# Redesigning a minibinder against a bacterial effector binding domain

The target is the effector binding domain of a bacterial transcription activator from Planctomycetaceae.

Target sequence: MQEFKVIPHQSIGPIHLGMLRDNVRQIFGYPNSVEQAHVKWGIHWPDRDFFFRNAFQVTYNSEFEVTHIEVASEPDYVVTFAGINVHTANPREVIAALEKLAPVDNEFREYPVNLWSPDLDLNLFRSQTNDGNFETIGISIPTS

Starting minibinder: KRRQLYALLQKARRLIQRALASGDSAGRRVNVPFDDDDDDDDVDDAAFAGSTFSFGDYSLLLREAIAEYRAR

Computed backbone of the complex, before any changes:
Amino acid sequence: MQEFKVIPHQSIGPIHLGMLRDNVRQIFGYPNSVEQAHVKWGIHWPDRDFFFRNAFQVTYNSEFEVTHIEVASEPDYVVTFAGINVHTANPREVIAALEKLAPVDNEFREYPVNLWSPDLDLNLFRSQTNDGNFETIGISIPTS
Amino acid sequence: KRRQLYALLQKARRLIQRALASGDSAGRRVNVPFDDDDDDDDVDDAAFAGSTFSFGDYSLLLREAIAEYRAR
Repeated sequence: MQEFKVIPHQSIGPIHLGMLRDNVRQIFGYPNSVEQAHVKWGIHWPDRDFFFRNAFQVTYNSEFEVTHIEVASEPDYVVTFAGINVHTANPREVIAALEKLAPVDNEFREYPVNLWSPDLDLNLFRSQTNDGNFETIGISIPTS
Repeated sequence: KRRQLYALLQKARRLIQRALASGDSAGRRVNVPFDDDDDDDDVDDAAFAGSTFSFGDYSLLLREAIAEYRAR
């Protein structure tokens, strides 16, 4: 129904990296669930909002600026990257479009379940590594 | 720290993969059940027991692992 375009370093649909949480909530309304920031297992788990039955997940820093957006498929929207439906297109076509823009790090240990593009700060996740469609796509602020 | 982070990452990945394979909207946000089979061979599942988990949690662990990987 809605098209949410993935633009590396910038946005997924109307939600931008660096956007304030209040502005995100103005755009999407109240989240259907929330995770408060906490520390567990020595990991800092940030504040997060969940939208669209938890499929659209937005992560914030301590200043409540968006640092990461991760999106699964959902009936209310379609997610596109380089004009390609991320979740329904042939995954080889999605990979080819990604690699046309920047290399995938195939030495990172989550490869090929998670395809990470360091230059784009973008990841693609799929549970079925050979011919499985991608379940989620995410973008973040720089990791270093 | 690095080995602990990667173990958590792999646990999270397996939990999300199992949830997605079950065919519901799993993986978006799931409760991690108590693993009554902790005596089998998967001690690290107990670290997640009783928690809520999502593919966003996997992605956070992924970003932490990426930061550790790049720092080499």

All structures and outcomes here come from computation, not from measurement.

## The second helix and the loop before it

Step 1 changes the binder by Leu5His + Asp57Gln + Arg63Lys. Leu5, in the first helix, grazes the target's Ile43. In the second helix, Asp57 lies against the target's Trp45 and forms a salt bridge with its Arg48, while Arg63 hydrogen-bonds to its His68. Predicted affinity falls steeply relative to the starting design. The variant cannot be placed reliably, so there are no new contacts to read, and the lost salt bridge is only one suspect.

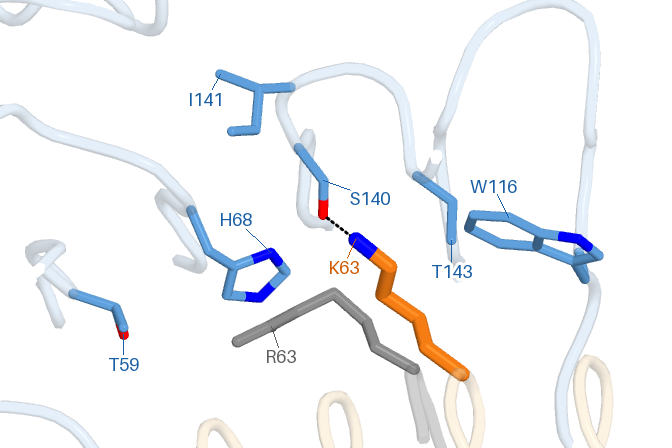
Arg63Lys near the target's His68, Trp116 and Ser140, with the old side chain gray, the new one orange and target residues blue. Throughout, dashed lines are the polar contacts of just the one model drawn; some don't hold up in repeat predictions, and the text doesn't count them.

Step 2 is Ser51Glu + Leu60Val. Ser51, in the loop, hydrogen-bonds to the target's Lys40, and Leu60 rests on its Trp45 and Pro46. The modelled complex is likely tighter than with the starting design, and this variant becomes the current lead. Glu51 makes a salt bridge with Lys40 and leans on the target's Trp41, while Val60 keeps the leucine's partners and adds the target's Arg48. Charge pairing and a closer fit could both contribute.

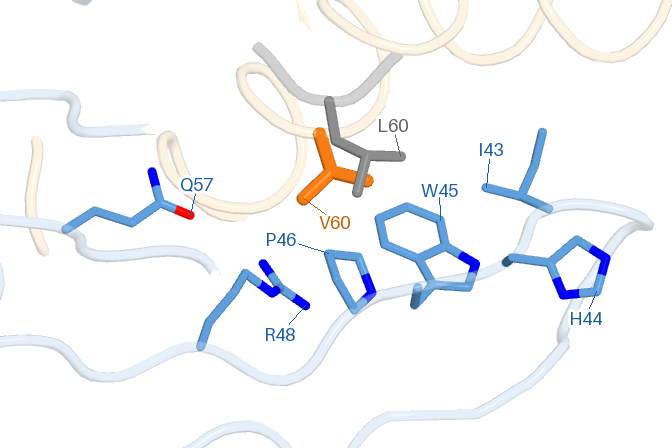
Leu60Val beside the target's Trp45, Pro46 and Arg48.

Step 3, Glu51Leu + Ile66Ala, alters that new partner of Lys40 and an isoleucine lying across the target's Phe108, Trp116 and Thr143. Per the model, binding moves downward from the current lead. Leu51 still meets Trp41 but cannot pair with the lysine, and Ala66 no longer reaches Thr143. The missing charge and the thinner cover over the aromatic rings are both plausible costs.

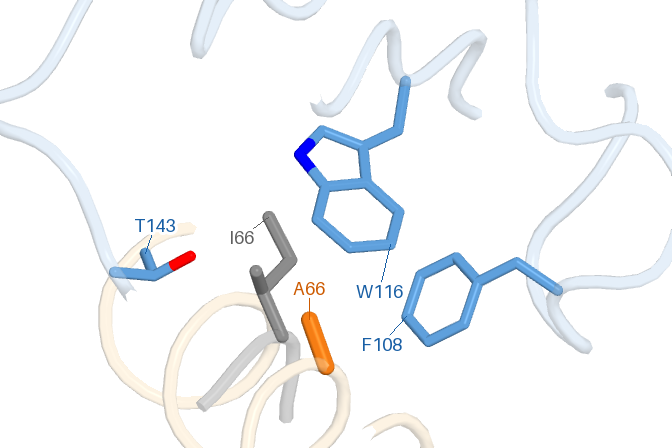
Ile66Ala facing the target's Phe108, Trp116 and Thr143.

Step 4 brings Arg63Leu + Ala65Leu. In the current lead, Arg63 hydrogen-bonds to the target's His68 and Ser140, and Ala65 just brushes its Phe108. The pair decreases the binder's predicted affinity. Leu63 stays against His68 without either hydrogen bond, and Leu65 reaches Phe108 and the target's Arg109. The added nonpolar contact may not make up for leaving polar groups unpartnered.

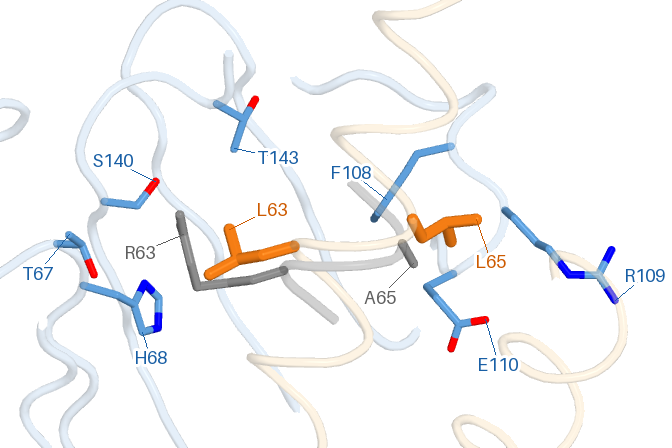
Arg63Leu + Ala65Leu with the target's His68, Phe108, Arg109 and Ser140.

## Where both helices meet the target

Step 5 combines Arg13Val + Leu20Met + Tyr69Trp. In the first helix, Arg13 pairs with the target's Glu110 and touches its Val113, and Leu20 sits on its Phe125, Ser127 and Glu135. Tyr69 hydrogen-bonds to the target's Asp105 beside its Phe108 and Trp116. For binding, the combination is predicted to be detrimental. Val13 gives up the salt bridge, Met20 makes only glancing contact, and Trp69 keeps the bond to Asp105 but trades Trp116 for the target's Glu107 and Arg109. Any of these could be responsible.

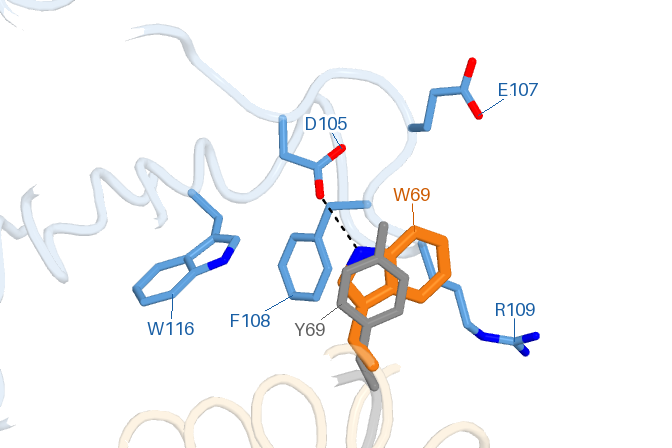
Tyr69Trp among the target's Asp105, Phe108, Arg109 and Trp116.

Step 6 is Tyr58Phe + Glu64Gln, both in the second helix. Tyr58 lies on the target's Phe125 and hydrogen-bonds to its Glu110 and Asn114, whereas Glu64 only skims its Ile43 and His44. Computed affinity falls far below that of the current lead. Phe58 keeps the ring contact but loses the hydrogen bonds, and Gln64 is as peripheral as the glutamate. I suspect the missing hydroxyl, since a plain ring offers nothing to the polar groups beside it.

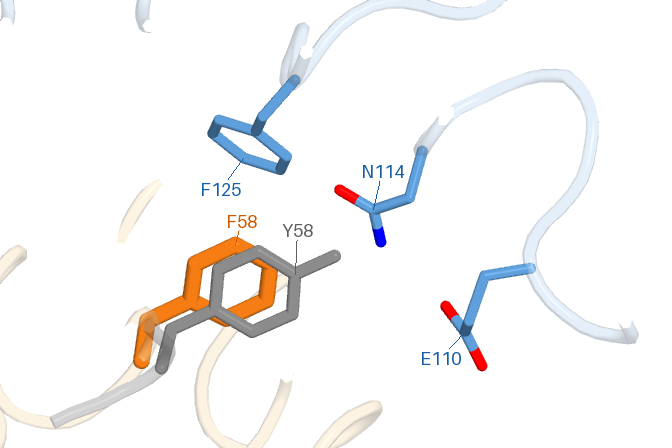
Tyr58Phe next to the target's Glu110, Asn114 and Phe125.

Step 7, Arg13Lys + Arg70Gly, replaces the partner of the target's Glu110 and an arginine near the binder's C-terminus. Arg70 rests on the target's Trp116, pairs with its Asp121 and hydrogen-bonds to its Thr143. The predicted complex is likely looser. Lys13 preserves the salt bridge, though with less packing against Glu110, while Gly70 makes no lasting contact. Position 70 looks the larger loss, and glycine may also fray the helix end.

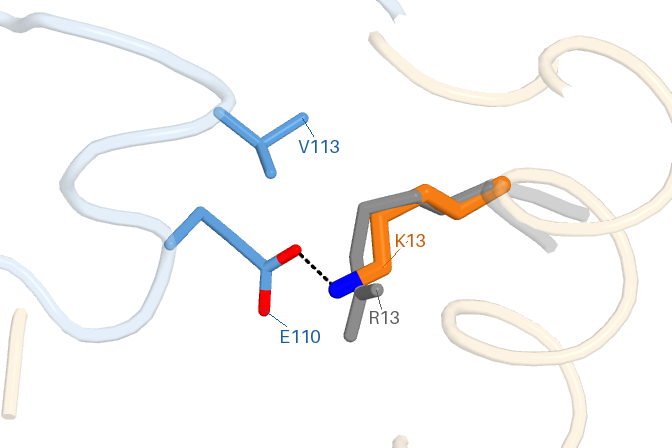
Arg13Lys with the target's Glu110 and Val113.

Step 8 makes Glu51Gln + Arg63Lys, at the binder residues that engage the target's Lys40 and its His68 and Ser140, respectively. Modelled binding moves downward. Gln51 reduces the salt bridge to a neutral hydrogen bond, and Lys63 bonds to Ser140 but no longer to His68. Together with step 3, this suggests that charge matters at position 51, although neither variant isolates it.

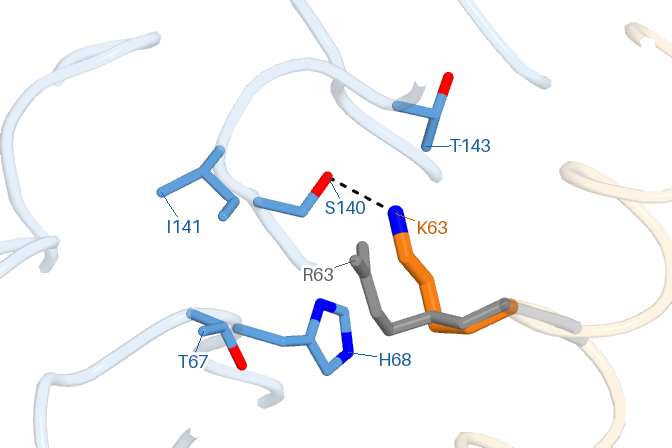
Arg63Lys near the target's His68, Ser140 and Thr143.

Step 9 is Phe53Leu + Arg63Gln + Ile66Arg. Phe53, in the loop, touches the target's Trp41, Arg63 bonds to its His68 and Ser140, and Ile66 covers its Phe108, Trp116 and Thr143. These changes do not appreciably alter predicted affinity, and the current lead stays. Leu53 loses touch with the target, Gln63 keeps the hydrogen bond to His68, and Arg66 lies on both rings. Arginine's long aliphatic stem may stand in for isoleucine as alanine could not.

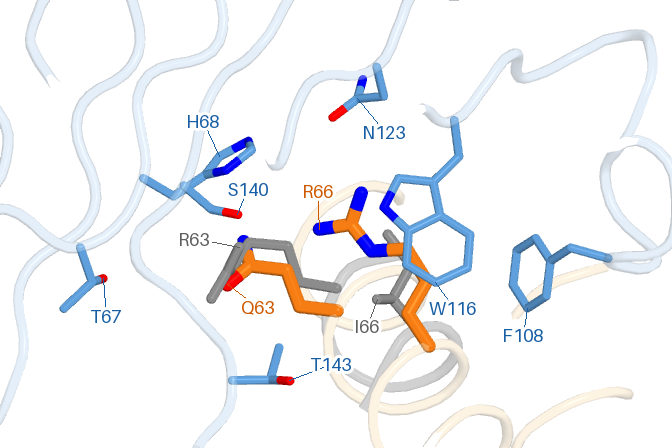
Ile66Arg + Arg63Gln with the target's His68, Phe108, Trp116 and Ser140.

## The long loop and the helix faces

Step 10 tries Gly27Pro + Ala47Tyr + Ala65Ser. The backbone of Gly27, in the loop, hydrogen-bonds to the target's Asn54, and the alanines lightly touch its Trp41 and Phe108, respectively. The set is predicted to be detrimental to binding. Pro27 rests on Asn54 and the target's Ala55 without the backbone bond, Tyr47 finds no steady partner, and Ser65 bonds to the target's Arg109. The binder's Arg13 also loses its salt bridge, so the cost may be indirect.

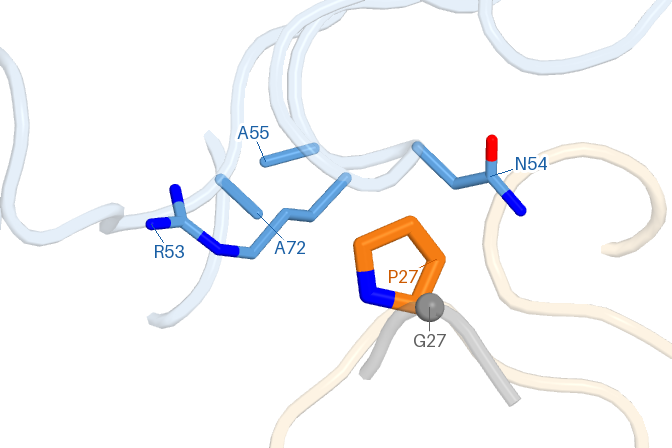
Gly27Pro beside the target's Arg53, Asn54 and Ala55.

Step 11 is Leu8Phe + Arg13Glu + Arg63Tyr. Leu8, in the first helix, meets the target's Trp41, Arg13 pairs with its Glu110, and Arg63 bonds to its His68 and Ser140. Predicted affinity falls relative to the current lead. Phe8 keeps Trp41, and Tyr63 spreads over a wider patch, bonding to the target's Asn123 instead. Glu13, however, puts a negative charge beside Glu110, and that repulsion is the most obvious explanation.

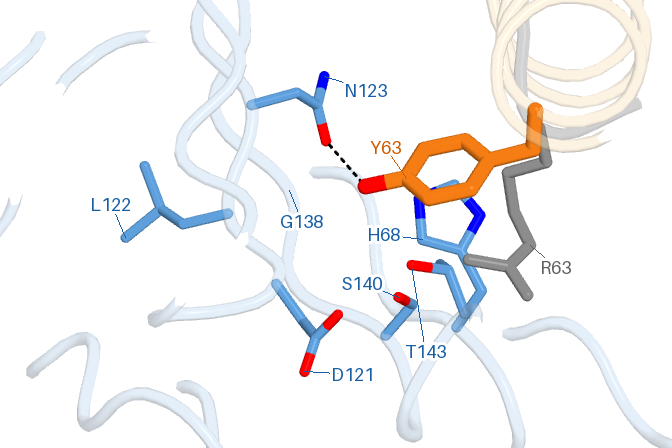
Arg63Tyr among the target's His68, Asn123, Ser140 and Thr143.

Step 12, Leu9Phe + Leu62Val, changes a leucine in each helix. Leu9 touches the target's Glu110, and Leu62 nestles among its Phe108, Glu110, Asn114 and Asn123. The modelled complex is likely looser. Phe9 keeps the same partner, but Val62 reaches only Asn114. Valine is probably too short to fill this site, and its branching suits a helix less well.

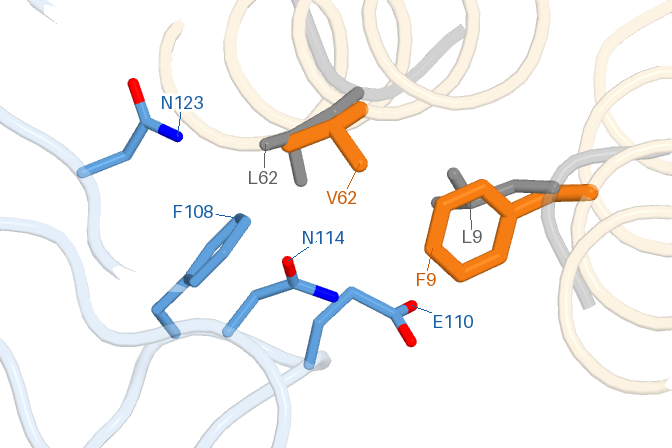
Leu62Val + Leu9Phe against the target's Phe108, Glu110, Asn114 and Asn123.

## Around the target's Phe125 and Trp45

Step 13 is Phe55His + Arg63Gln. Phe55, at the start of the second helix, sits against the target's Glu70, Phe125 and Thr136, and Arg63 bonds to its His68 and Ser140. Per the model, binding moves upward, and both changes enter the current lead. His55 keeps the ring's contacts and adds a hydrogen bond to Thr136, while Gln63 holds on to His68. A polar ring plausibly suits this partly polar site. Gln63 also featured in the level result of step 9, which hints at histidine as the source of the gain without proving it.

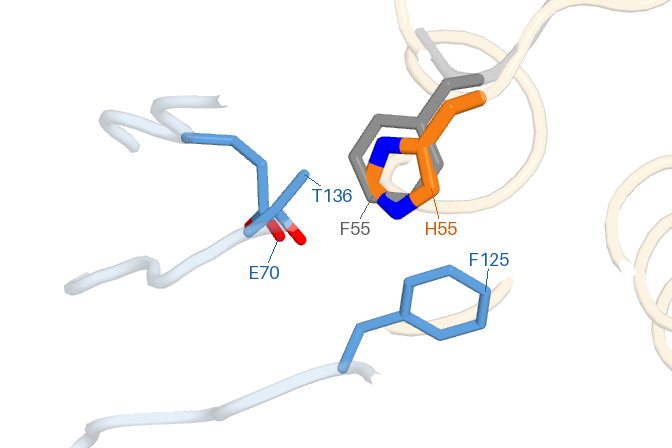
Phe55His with the target's Glu70, Phe125 and Thr136.

Step 14 makes Leu20His + Leu61Glu. Leu20 lies on the target's Phe125, Ser127 and Glu135, and Leu61 on its Ile43 and Trp45. The pair sharply decreases predicted affinity. No trustworthy arrangement of the complex emerges, so I can only infer the cause. Both changes replace nonpolar side chains with polar ones, and a carboxylate against isoleucine and tryptophan would be especially costly to strip of water.

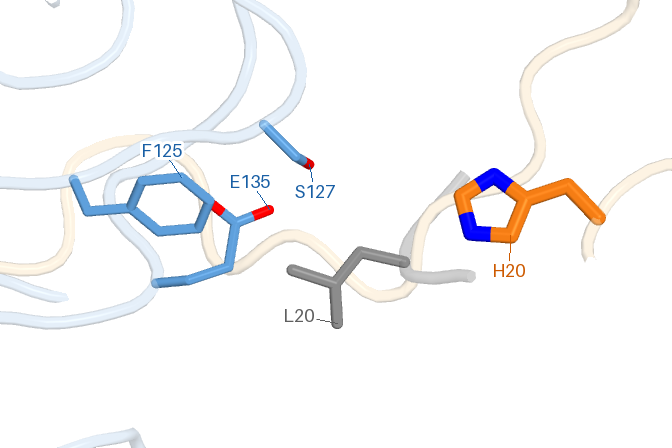
Leu20His, laid onto the current lead's pose, near the target's Phe125, Ser127 and Glu135.

Step 15 combines Leu15Thr + Asn31Pro + Glu64Gln. Leu15, in the first helix, and Asn31, in the loop, have no lasting contact with the target, and Glu64 skims its Ile43 and His44. The combination is predicted to be beneficial and becomes the current lead. Gln64 hydrogen-bonds to the backbone of His44, and the binder's Ala21 now meets the target's Ser127 and Gln128. Thr15 and Pro31 stay off the interface, so contacts cannot explain any part they play. Seeing Gln64 tolerated here strengthens the case against Tyr58Phe in step 6.

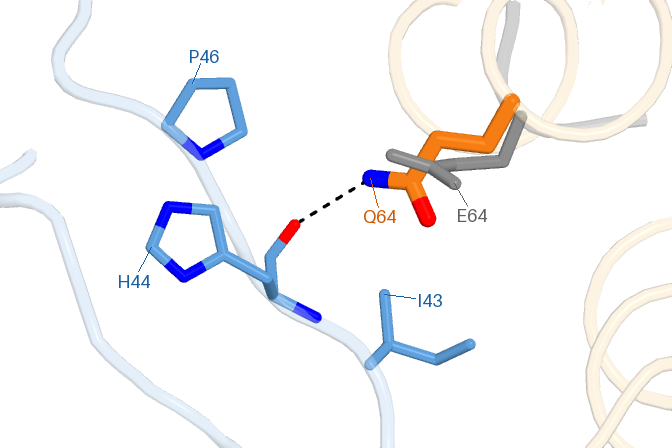
Glu64Gln beside the target's Ile43, His44 and Pro46.

Step 16 is Ile16Val + Ala65Tyr, at binder residues that only graze the target's Phe125 and Phe108, respectively. Predicted affinity stays about level, and the current lead is kept. Val16 remains marginal, while Tyr65 lies against Phe108 and the target's Arg109. As with leucine in step 4, extra contact at position 65 brings no evident reward.

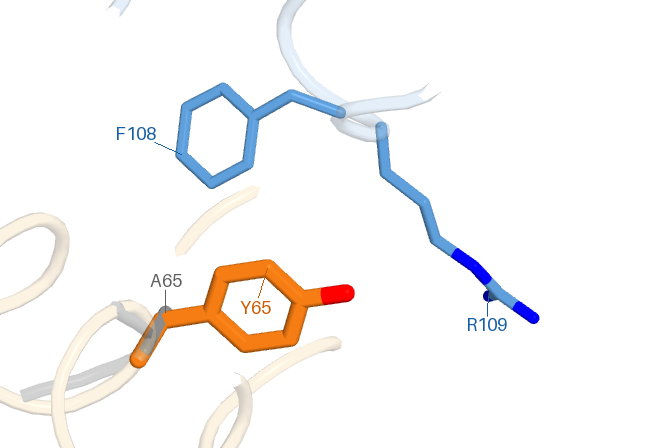
Ala65Tyr with the target's Phe108 and Arg109.

Step 17 tries Leu5Tyr + Tyr58Thr. Leu5 rests on the target's Ile43, and Tyr58 bonds to its Glu110 and Asn114 while lying on its Phe125. The modelled complex is likely much looser. Tyr5 keeps Ile43, but Thr58 makes no sustained contact. With step 6, this suggests that position 58 needs a hydroxyl held at the reach of an aromatic ring.

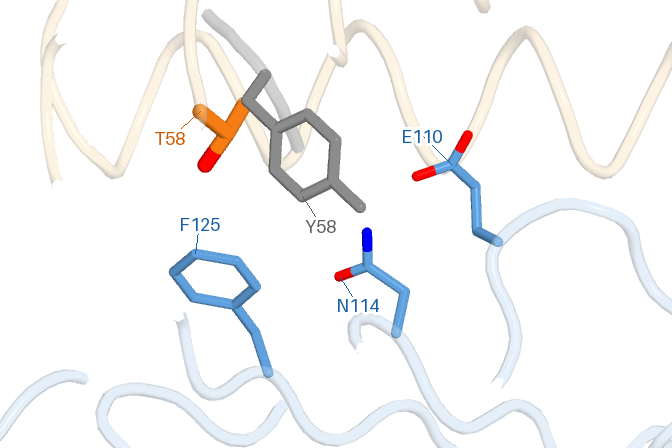
Tyr58Thr facing the target's Glu110, Asn114 and Phe125.

Step 18 is Phe48His + His55Tyr. Phe48, in the loop, touches the target's Trp41, and His55 sits among its Glu70, Phe125 and Thr136, hydrogen-bonding to the threonine. Computed binding moves downward. His48 still meets Trp41, but Tyr55 shifts toward the target's Ala72, losing Glu70, Phe125 and the hydrogen bond. Tyrosine may be too long for a site that accepts phenylalanine and histidine.

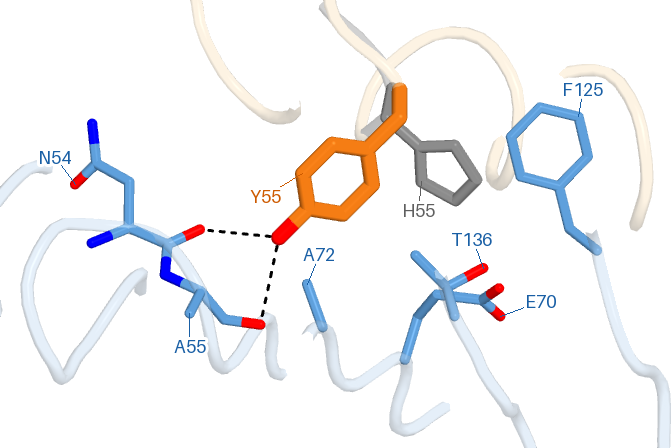
His55Tyr among the target's Glu70, Ala72, Phe125 and Thr136.

## What this target wants from a binder

The best design is the lead from step 15, carrying Leu15Thr + Asn31Pro + Ser51Glu + Phe55His + Leu60Val + Arg63Gln + Glu64Gln. Its interface is modelled with confidence, and it is predicted to bind far better than the starting design.

Final sequence: KRRQLYALLQKARRTIQRALASGDSAGRRVPVPFDDDDDDDDVDDAAFAGETFSHGDYSVLLQQAIAEYRAR

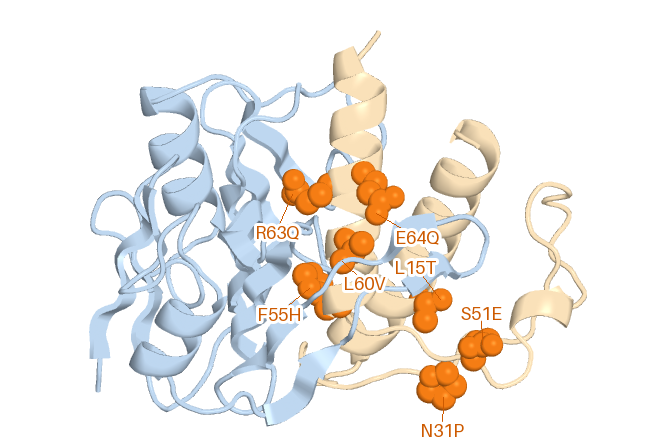
The whole final complex, with the target pale blue, the binder pale orange and side chains that differ from the start as orange spheres.

Since changes always came in groups, each preference is an inference. The predictions favor an interface carried by the binder's second helix, most clearly by Tyr58, whose ring meets the target's Phe125 and whose hydroxyl reaches its Glu110 and Asn114. They favor a compact polar ring at binder position 55, nonpolar side chains at 20, 60 and 61, leucine's reach at 62, and enough bulk at 66 to cover the target's Phe108 and Trp116. Glutamine suits 63 and 64, where it bonds to the target's His68 and His44 backbone.

Around that core, the predictions favor complementary charges: the binder's Arg13, Glu51, Asp57 and Arg70 opposite the target's Glu110, Lys40, Arg48 and Asp121, respectively. They disfavor removing or reversing those charges, shortening 58, 62 or 66, and putting polar groups at 20 and 61, and they show no benefit from added bulk at 65.